Biochemist: We are starting with an antibody Fv against an acyl carrier protein from Bacteroidota.

The target is: MQEKERYQKLKEIVKIYLPDDVSADSITMESNFTQDLNINSANLVDIVLDVEDKFDIMLENDDMDGMQTVRDALGIIDKKIAEK

The starting design is: VH: EVQLVQSGAEVKKPGASVKVSCKASGYTFTKYIIHWVRQAPGQGLEWIGGINPRNGLKKYRRKFQGRVTMTADTSTSTVYMELSSLRSEDTAVYYCTRALYGDYENELGYWGQGTLVTVSS VL: DVQVTQSPSSLSASVGDRVTITCRSSQSTTIFGGFKFLSWYLHKPGKAPQLLIYGASNRQSGVPDRFSGSGSGTDFTLTISSLQPEDFATYYCLQDFLYDGTFGQGTKVEIK

Modelled complex:
């Protein structure tokens, strides 16, 4: 699976949880989940669970340390897929 | 209305196993992690583990690793927690609770009514 | 496993007093830029625990505004600004994310 495909799948997940006042068009690799996209903690948990299901991986707290942006999330996803 | 309804009280001997059920209703069962928490007499709350009913992913507190098994049955919207090799220290009220996050910024911490498990000779 | 320590273990106070309970975690979380997965619970004998505060500082619906939470990193505080007779209980903090969680040992608040 190429990086572009993983990014599109992640973007599709993130779109589900955007607040009404944030456009899906504003999502970029550099988007900060809380500061740029205004996603709350409950929806962040939902994103993580959807990512686990979509990519068939298990995300743990230590894996997600320091994750703030879409790019950070892709890096973690790539790492966990490689470890399968 | 979200409800978590647990099975009834159990009395067990040391070395036996107990399996507690938690039937969920009032929400999409596969969307939320179910956690198990216990409280022994005179003690604080102790987290045991959690299970994601969608895919069966689960993690247990190290203390319980090897003695606890959590499963979920999506057809009945029920999670189970089985604790084996029971000791007197396992006497406690066992609670299931829905993921402390994962409802749209309002009601976190839905709890079952508790199941008393007594382990005595 | 993450360790969570509450202070004090117990306290006695009068109706109307300001009560402060602290909670310290052995690890800070930086998930999503340091988003705070710390919550506070009230627990009375014979009842299930009741959520008071989530995300360190957000008061749960229906919880009186005398309850407030604050903190970041590893150090967190629950404050009861004016203790009421119904507030004597044991209070717990919880640090959890997804599958993992750790309760503090609890703080018993007794009315003097």
């Amino acid at each position: 699976m190429q990086e572009k495909e993983r990014y599109q799948k992640l973007k599709e997940i993130v779109k589900i949880y955007l607040p009404d006042d944030v456009s899906a068009d504003s999502i970029t690799m550099e988007s900060n989940f809380t500061q740029d996209l205004n996603i709350n903690s409950a929806n962040l948990v939902d994103i993580v669970l959807d990512v686990e299901d979509k990519f068939d991986i298990m995300l743990e707290n230590d894996d997600m340390d320091g994750m703030q942006t879409v790019r950070d999330a892709l890096g973690i996803i790539d790492k966990k897929i490689a470890e399968k | 209305e979200v409800q978590l309804v647990q099975s009834g009280a159990e009395v067990k001997k040391p070395g036996a196993s107990v399996k507690v059920s938690c039937k969920a209703s009032g929400y999409t069962f596969t969307k939320y992690i179910i956690h198990w928490v216990r409280q022994a007499p005179g003690q604080g709350l102790e987290w045991i583990g959690g299970i994601n009913p969608r895919n069966g992913l689960k993690k247990y507190r190290r203390k319980f690793q090897g003695r606890v098994t959590m499963t979920a049955d999506t057809s009945t919207s029920t999670v189970y927690m089985e604790l084996s090799s029971l000791r007197s220290e396992d006497t406690a009220v066992y609670y299931c609770t829905r993921a402390l996050y994962g409802d749209y910024e309002n009601e976190l911490g839905y709890w079952g009514q508790g199941t008393l498990v007594t382990v005595s000779s | 496993d993450v360790q969570v320590t509450q202070s004090p273990s117990s306290l006695s106070a009068s109706v109307g007093d300001r009560v402060t309970i602290t909670c310290r975690s052995s690890q800070s979380t930086t998930i999503f830029g340091g988003f705070k997965f710390l919550s506070w619970y009230l627990h009375k004998p014979g009842k299930a625990p009741q959520l008071l505060i989530y995300g360190a500082s957000n008061r749960q619906s229906g919880v009186p505004d005398r309850f407030s939470g604050s903190g970041s990193g590893t150090d967190f505080t629950l404050t009861i600004s004016s203790l009421q007779p119904e507030d004597f209980a044991t209070y717990y903090c919880l640090q959890d994310f997804l599958y993992d969680g750790t309760f503090g040992q609890g703080t018993k608040v007794e009315i003097k």

How does it sit?

Structural biologist: All the structures and binding outcomes here come from computation, not measurement. H: and L: mark the antibody's heavy and light chains, each numbered sequentially, and target residues have no prefix.

CDR-L1 lays L:F32 against a hydrophobic patch that includes L44, V48 and M64, with L:F35 alongside. From CDR-L3, L:L98 covers V48 and L49, and L:Y99 hydrogen-bonds to E52. CDR-H2 meets the acidic D50, D53 and E60 with positive side chains.

Biochemist: What happens with L:G33K, L:F35M and L:Y99K?

Structural biologist: Predicted affinity falls sharply. L:G33 only grazes the target, but L:F35 lies against T34, N40, S41 and L44, and L:Y99 against E52 and M58. Flexible chains may replace those rings poorly, though there is no reliable pose to check. We keep the starting design.

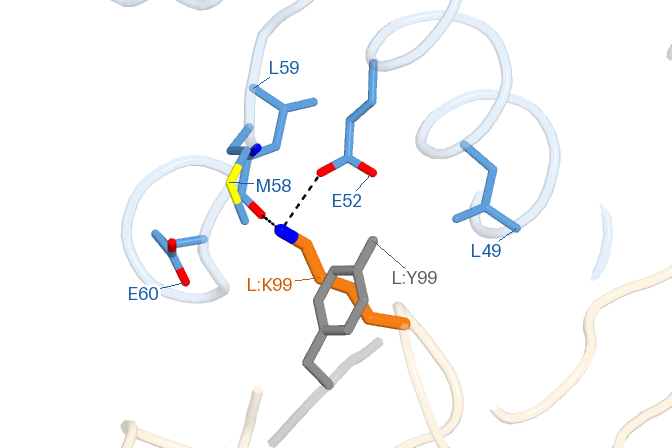
L:Y99K near E52 and M58, with the old side chain gray, the new one orange and target residues blue. Dashes in these pictures mark polar contacts in a single prediction; the text goes by what most predictions agree on, which may be fewer bonds.

Biochemist: And L:F32Y, L:G33S and L:F35N, all in CDR-L1?

Structural biologist: Predicted binding is much weaker. The new contacts are uncertain, but tyrosine brings a hydroxyl to the greasy patch under L:F32, and asparagine removes the neighbouring ring. Burying polar groups without partners is a plausible cost.

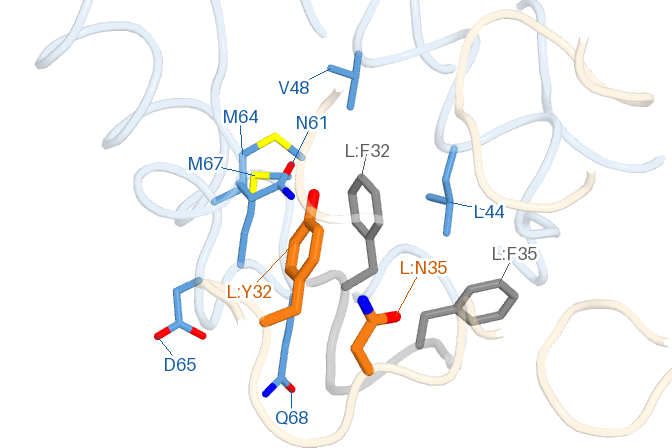
L:F32Y and L:F35N laid onto the earlier pose, near L44, V48, M64 and M67.

Biochemist: What about H:K59A, H:G102H, L:G33L and L:F35T?

Structural biologist: That set is predicted to be very harmful. Alanine cannot keep the H:K59 salt bridge to E60, threonine offers less surface than L:F35, and two glycines close to the target gain bulk. Any of these could contribute, and no dependable structure emerges.

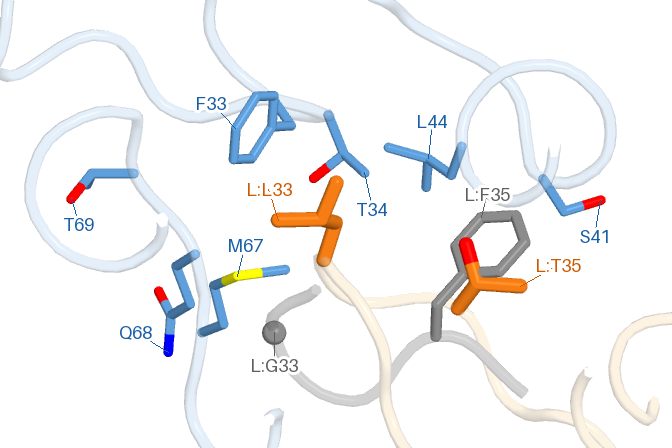
L:G33L and L:F35T on the earlier pose, with T34, S41, L44 and M67.

Biochemist: How does a design with H:R54K, H:A99G, H:D103G and H:E105I fare?

Structural biologist: Its predicted affinity falls steeply, and its placement is unresolved. In the starting design, H:R54 pairs with D50 and D53, and H:E105 hydrogen-bonds to N40. Lysine keeps the charge, but an isoleucine side chain cannot hydrogen-bond. The glycines replace residues without stable contacts and might loosen CDR-H3.

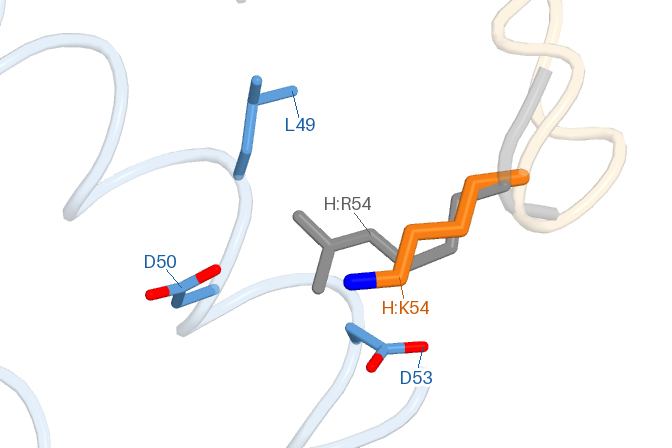
H:R54K beside L49, D50 and D53.

Biochemist: Suppose we combine H:R54L, L:Q27V, L:F35L and L:Y99N.

Structural biologist: This is predicted to diminish binding greatly. L:Q27 merely brushes D62, so the likelier causes are the lost charge facing D50 and D53 and the two lost rings. That is inferred from the old contacts, since the new ones cannot be assigned.

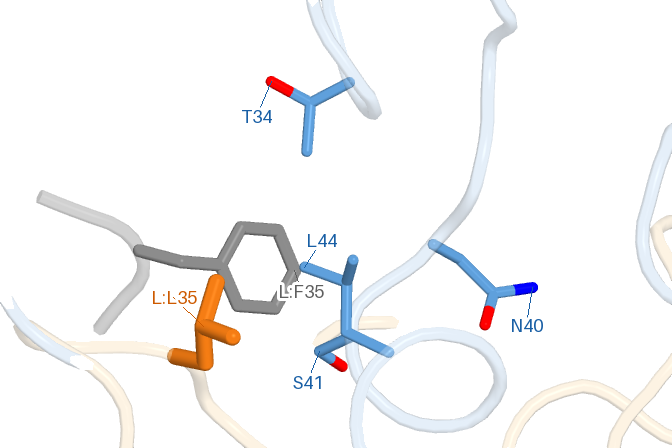
L:F35L among T34, N40, S41 and L44.

Biochemist: And H:N52Y, L:F32R and L:F35I?

Structural biologist: Predicted binding is far weaker than for the starting design, with no settled pose. Arginine puts a charge where L:F32 meets hydrophobic side chains, which is probably costly. Isoleucine also reshapes the L:F35 contact, and tyrosine adds bulk near L49 and E52.

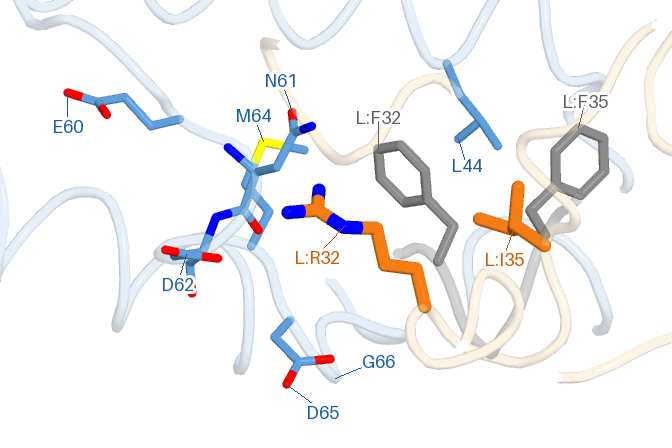
L:F32R and L:F35I superimposed on the earlier pose, near L44, M64 and D65.

Biochemist: What do H:Y104G, L:F37W and L:F97G do?

Structural biologist: Predicted affinity rises sharply, making this the best design so far, and all three carry forward. L:F37 touched S41, whereas the larger tryptophan reaches the nonpolar V45 and M64. L:F97 lay against N61 and M64, while glycine only skims N61, so losing one ring may make room for the other.

Nearby, L:L98 gains contact with M64, and backbone hydrogen bonds form from L:F32 to M64 and from L:D96 to N61. Neither H:Y104 nor its replacement has a stable contact. No single substitution can be given the credit.

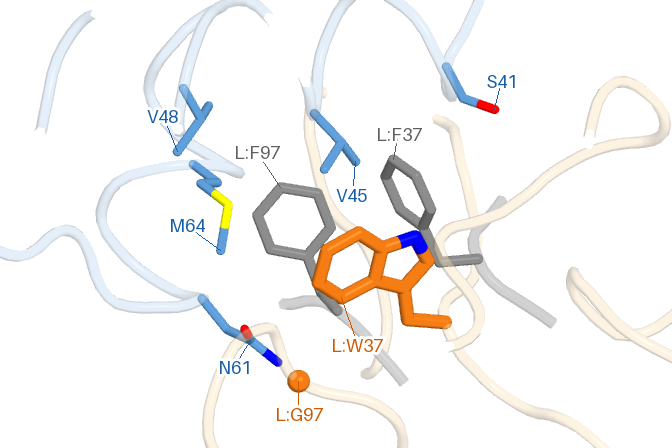
L:F37W and L:F97G with S41, V45, N61 and M64.

Biochemist: From there, what about H:Y101R, H:E105L and L:F35L?

Structural biologist: They are predicted to be strongly harmful. H:Y101 rests on V45, a poor partner for a charge, and L:F35 now rests on S41. H:E105 no longer has a lasting contact. Losing the rings may be the problem, but the new arrangement is uncertain.

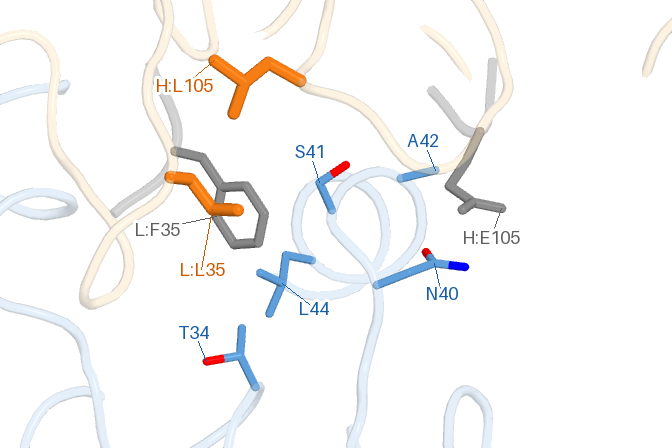
L:F35L and H:E105L near N40, S41 and A42.

Biochemist: And L:F35I, L:W37F and L:Y99R?

Structural biologist: Predicted affinity falls a long way, leaving no trustworthy pose. The tryptophan over V45 and M64 shrinks, and the ring on S41 goes. Arginine could in principle pair with E52, but may not reproduce the way tyrosine fits against M58.

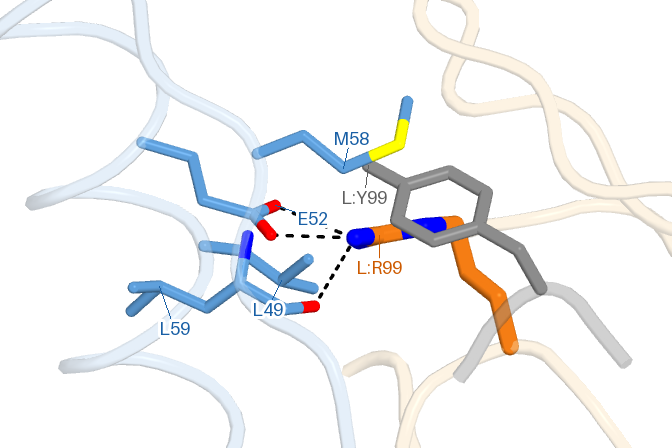
L:Y99R beside L49, E52 and M58.

Biochemist: How about H:N55L, H:Y101W, L:T30G and L:F32Y?

Structural biologist: Predicted binding is much weaker. Leucine gives up the H:N55 hydrogen bond to D53, glycine removes the L:T30 side chain by D65, and tryptophan enlarges the ring on V45. L:F32 again gains a hydroxyl in nonpolar surroundings. These possible costs cannot be separated, and the new contacts are unknown.

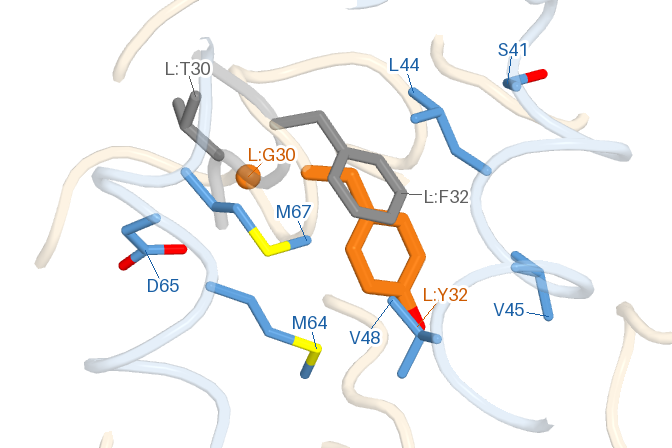
L:F32Y and L:T30G with L44, V48, M64 and D65.

Biochemist: What follows from L:W37V, L:Q95S and L:G97S?

Structural biologist: A large fall in predicted affinity. Valine is probably too short to span V45 and M64. L:Q95 and L:G97 hardly touch N61, though a side chain replacing the glycine might disturb the loop. The complex is too uncertain to confirm either idea.

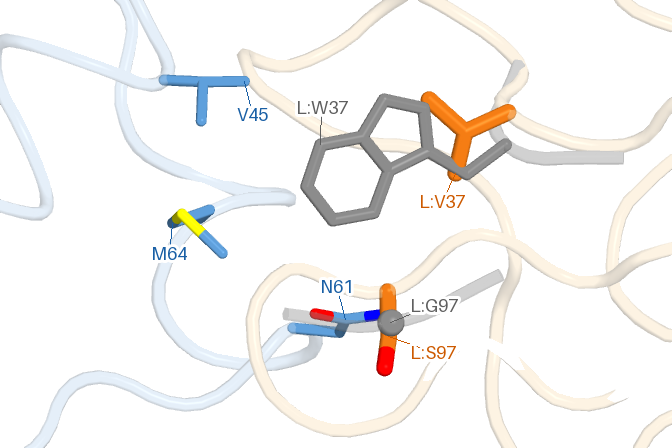
L:W37V and L:G97S near V45, N61 and M64.

Biochemist: And H:N52H, H:E105S and L:F35K?

Structural biologist: Together they are predicted to diminish binding severely, with no clear placement. H:N52 only grazes L49 and E52, and H:E105 has no regular partner. That leaves the ring lost from S41 as a suspect, although the contacts hardly explain so large an effect.

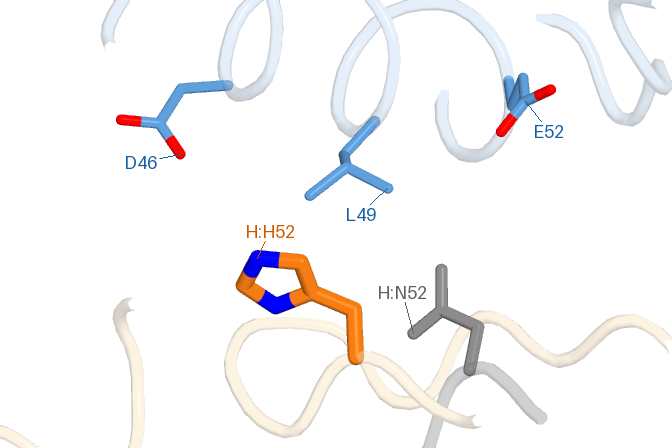
H:N52H beside D46, L49 and E52.

Biochemist: What if the substitutions are H:E105L, L:F35L and L:W37F?

Structural biologist: Predicted binding is again far weaker. All three new residues are hydrophobic, but there is less aromatic surface to offer S41, V45 and M64. Shape and reach seem to matter beyond greasiness, though no firm pose shows how.

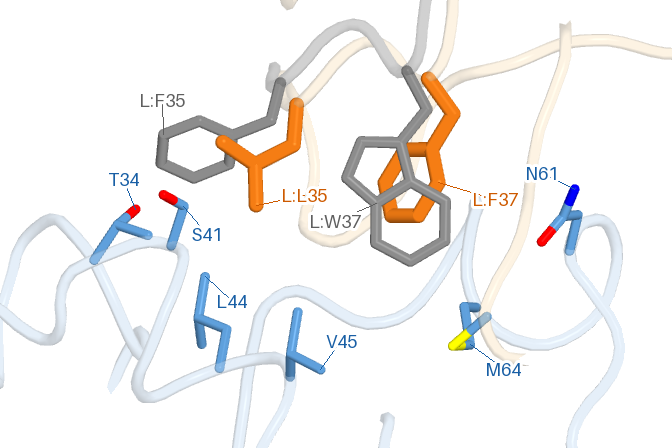
L:F35L and L:W37F with S41, V45 and M64.

Biochemist: How do H:K59N, H:E105H and L:Y99K compare?

Structural biologist: They are predicted to be very harmful. Asparagine removes the charge paired with E60, and lysine removes the ring against E52 and M58. The added lysine apparently fails to compensate, and where it would sit is unclear.

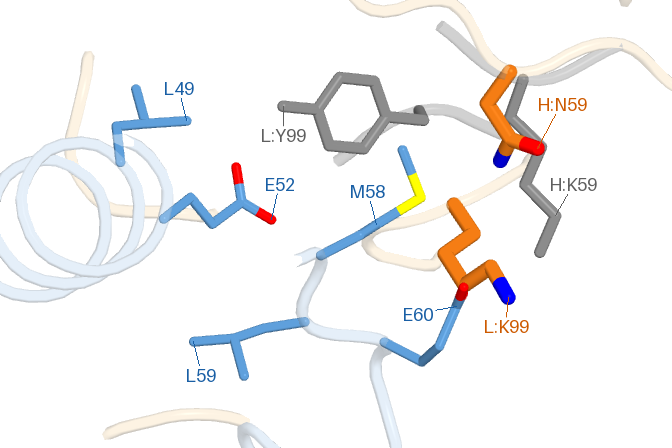
L:Y99K and H:K59N laid onto the earlier pose, near E52, M58 and E60.

Biochemist: And L:T30Y, L:G33T and L:Y99V?

Structural biologist: Predicted affinity falls heavily. In the best design so far, L:T30 touches D65 and the L:G33 backbone hydrogen-bonds to it. Larger residues may distort that turn, while valine cannot keep tyrosine's bond to E52. The resulting geometry is unresolved.

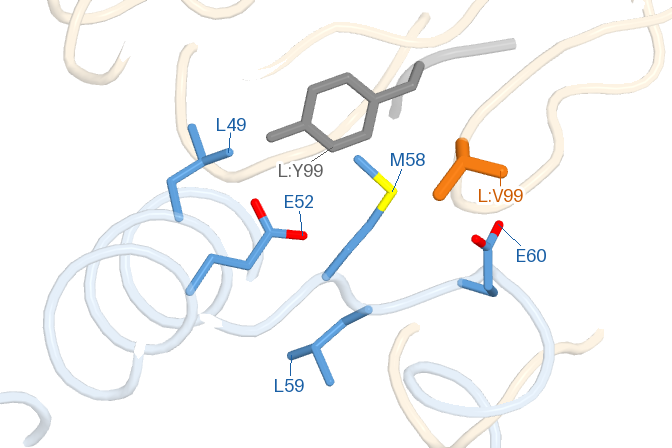
L:Y99V on the earlier pose, with L49, E52 and M58.

Biochemist: What about H:R54K, H:L57K, L:I31V and L:D96Q?

Structural biologist: This combination is predicted to boost binding, and it becomes the best design so far. H:L57 lay against E52 and M58, whereas lysine contacts I57 and forms a salt bridge with D56. H:R54K moves its salt bridge from D50 to D53. That substitution also appeared in a much poorer design, so its companions seem to matter.

L:I31V trades packing on N61 and M64 for a backbone hydrogen bond to D65. L:D96Q loses its bond to N61, but L:L98 and L:D100 gain bonds there, while L:F32 loses its backbone bond to M64. Extra positive charge plausibly suits this acidic surface, though its effect is not isolated.

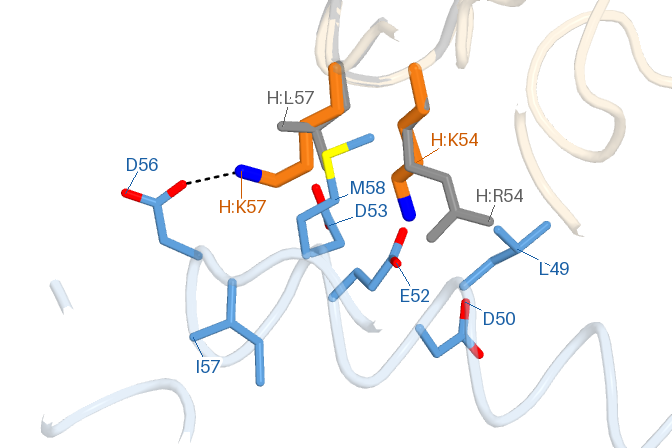
H:L57K and H:R54K with D50, D53, D56 and I57.

Biochemist: On that background, what do H:D103H, L:F35Q and L:Y99F do?

Structural biologist: They make predicted binding much weaker, with no credible pose. H:D103 now hydrogen-bonds to the A42 backbone, which histidine may not manage. Phenylalanine lacks the hydroxyl for E52, but glutamine also removes the ring on S41, so the hydroxyl alone cannot be blamed.

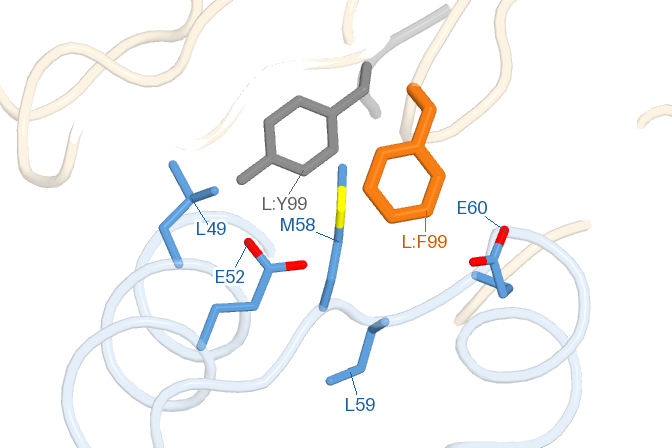
L:Y99F superimposed on the earlier pose, beside E52 and M58.

Biochemist: And H:K31Y, H:K54N, L:T30N and L:G33M?

Structural biologist: Predicted affinity falls sharply. Asparagine forfeits the H:K54 salt bridge to D53. The other positions touch the target only lightly, although methionine could crowd CDR-L1 near S41 and L44. Without a reliable structure, that remains a guess.

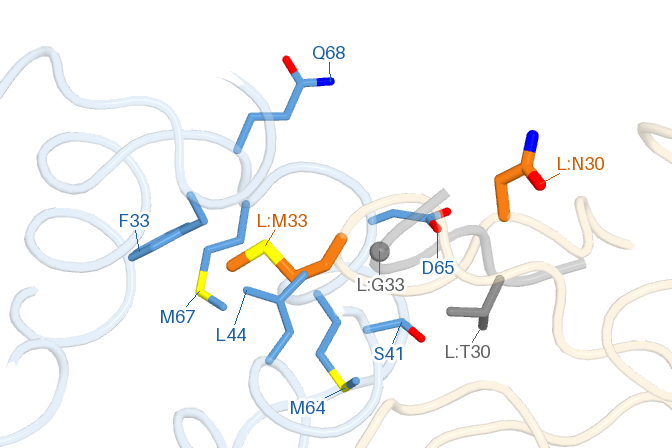
L:G33M and L:T30N on the earlier pose, near S41, L44 and D65.

Biochemist: Which design is best overall?

Structural biologist: The one carrying H:R54K, H:L57K, H:Y104G, L:I31V, L:F37W, L:D96Q and L:F97G. Its predicted binding is far stronger than at the start, and its interface is modelled with confidence.

Its sequence is: VH: EVQLVQSGAEVKKPGASVKVSCKASGYTFTKYIIHWVRQAPGQGLEWIGGINPKNGKKKYRRKFQGRVTMTADTSTSTVYMELSSLRSEDTAVYYCTRALYGDGENELGYWGQGTLVTVSS VL: DVQVTQSPSSLSASVGDRVTITCRSSQSTTVFGGFKWLSWYLHKPGKAPQLLIYGASNRQSGVPDRFSGSGSGTDFTLTISSLQPEDFATYYCLQQGLYDGTFGQGTKVEIK

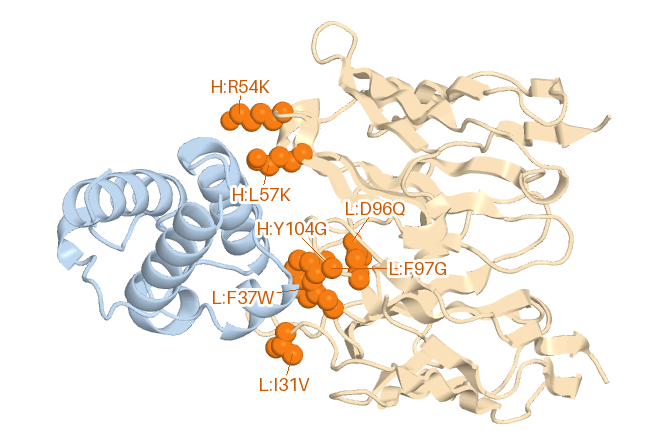
The whole final complex, with the target pale blue, the binder pale orange and side chains that differ from the start as orange spheres.

Biochemist: So what does this target want from a binder?

Structural biologist: The predictions favor a hydrophobic centre, with L:F32, L:W37, L:L98 and H:Y101 covering the surface formed by L44, V45, V48, L49 and M64, and with the small L:G97 accompanying the tryptophan. Around it, they favor the L:F35 ring on S41 and L:Y99 against E52 and M58. Along the acidic edge, they favor positive side chains, with H:K54, H:K57 and H:K59 facing D53, D56 and E60.

They disfavor designs that make L:F32 more polar, shrink L:W37, enlarge L:G33, replace L:F35 or L:Y99, or remove positive charge from CDR-H2. Every design changes several residues at once, so these are patterns across combinations rather than separate effects.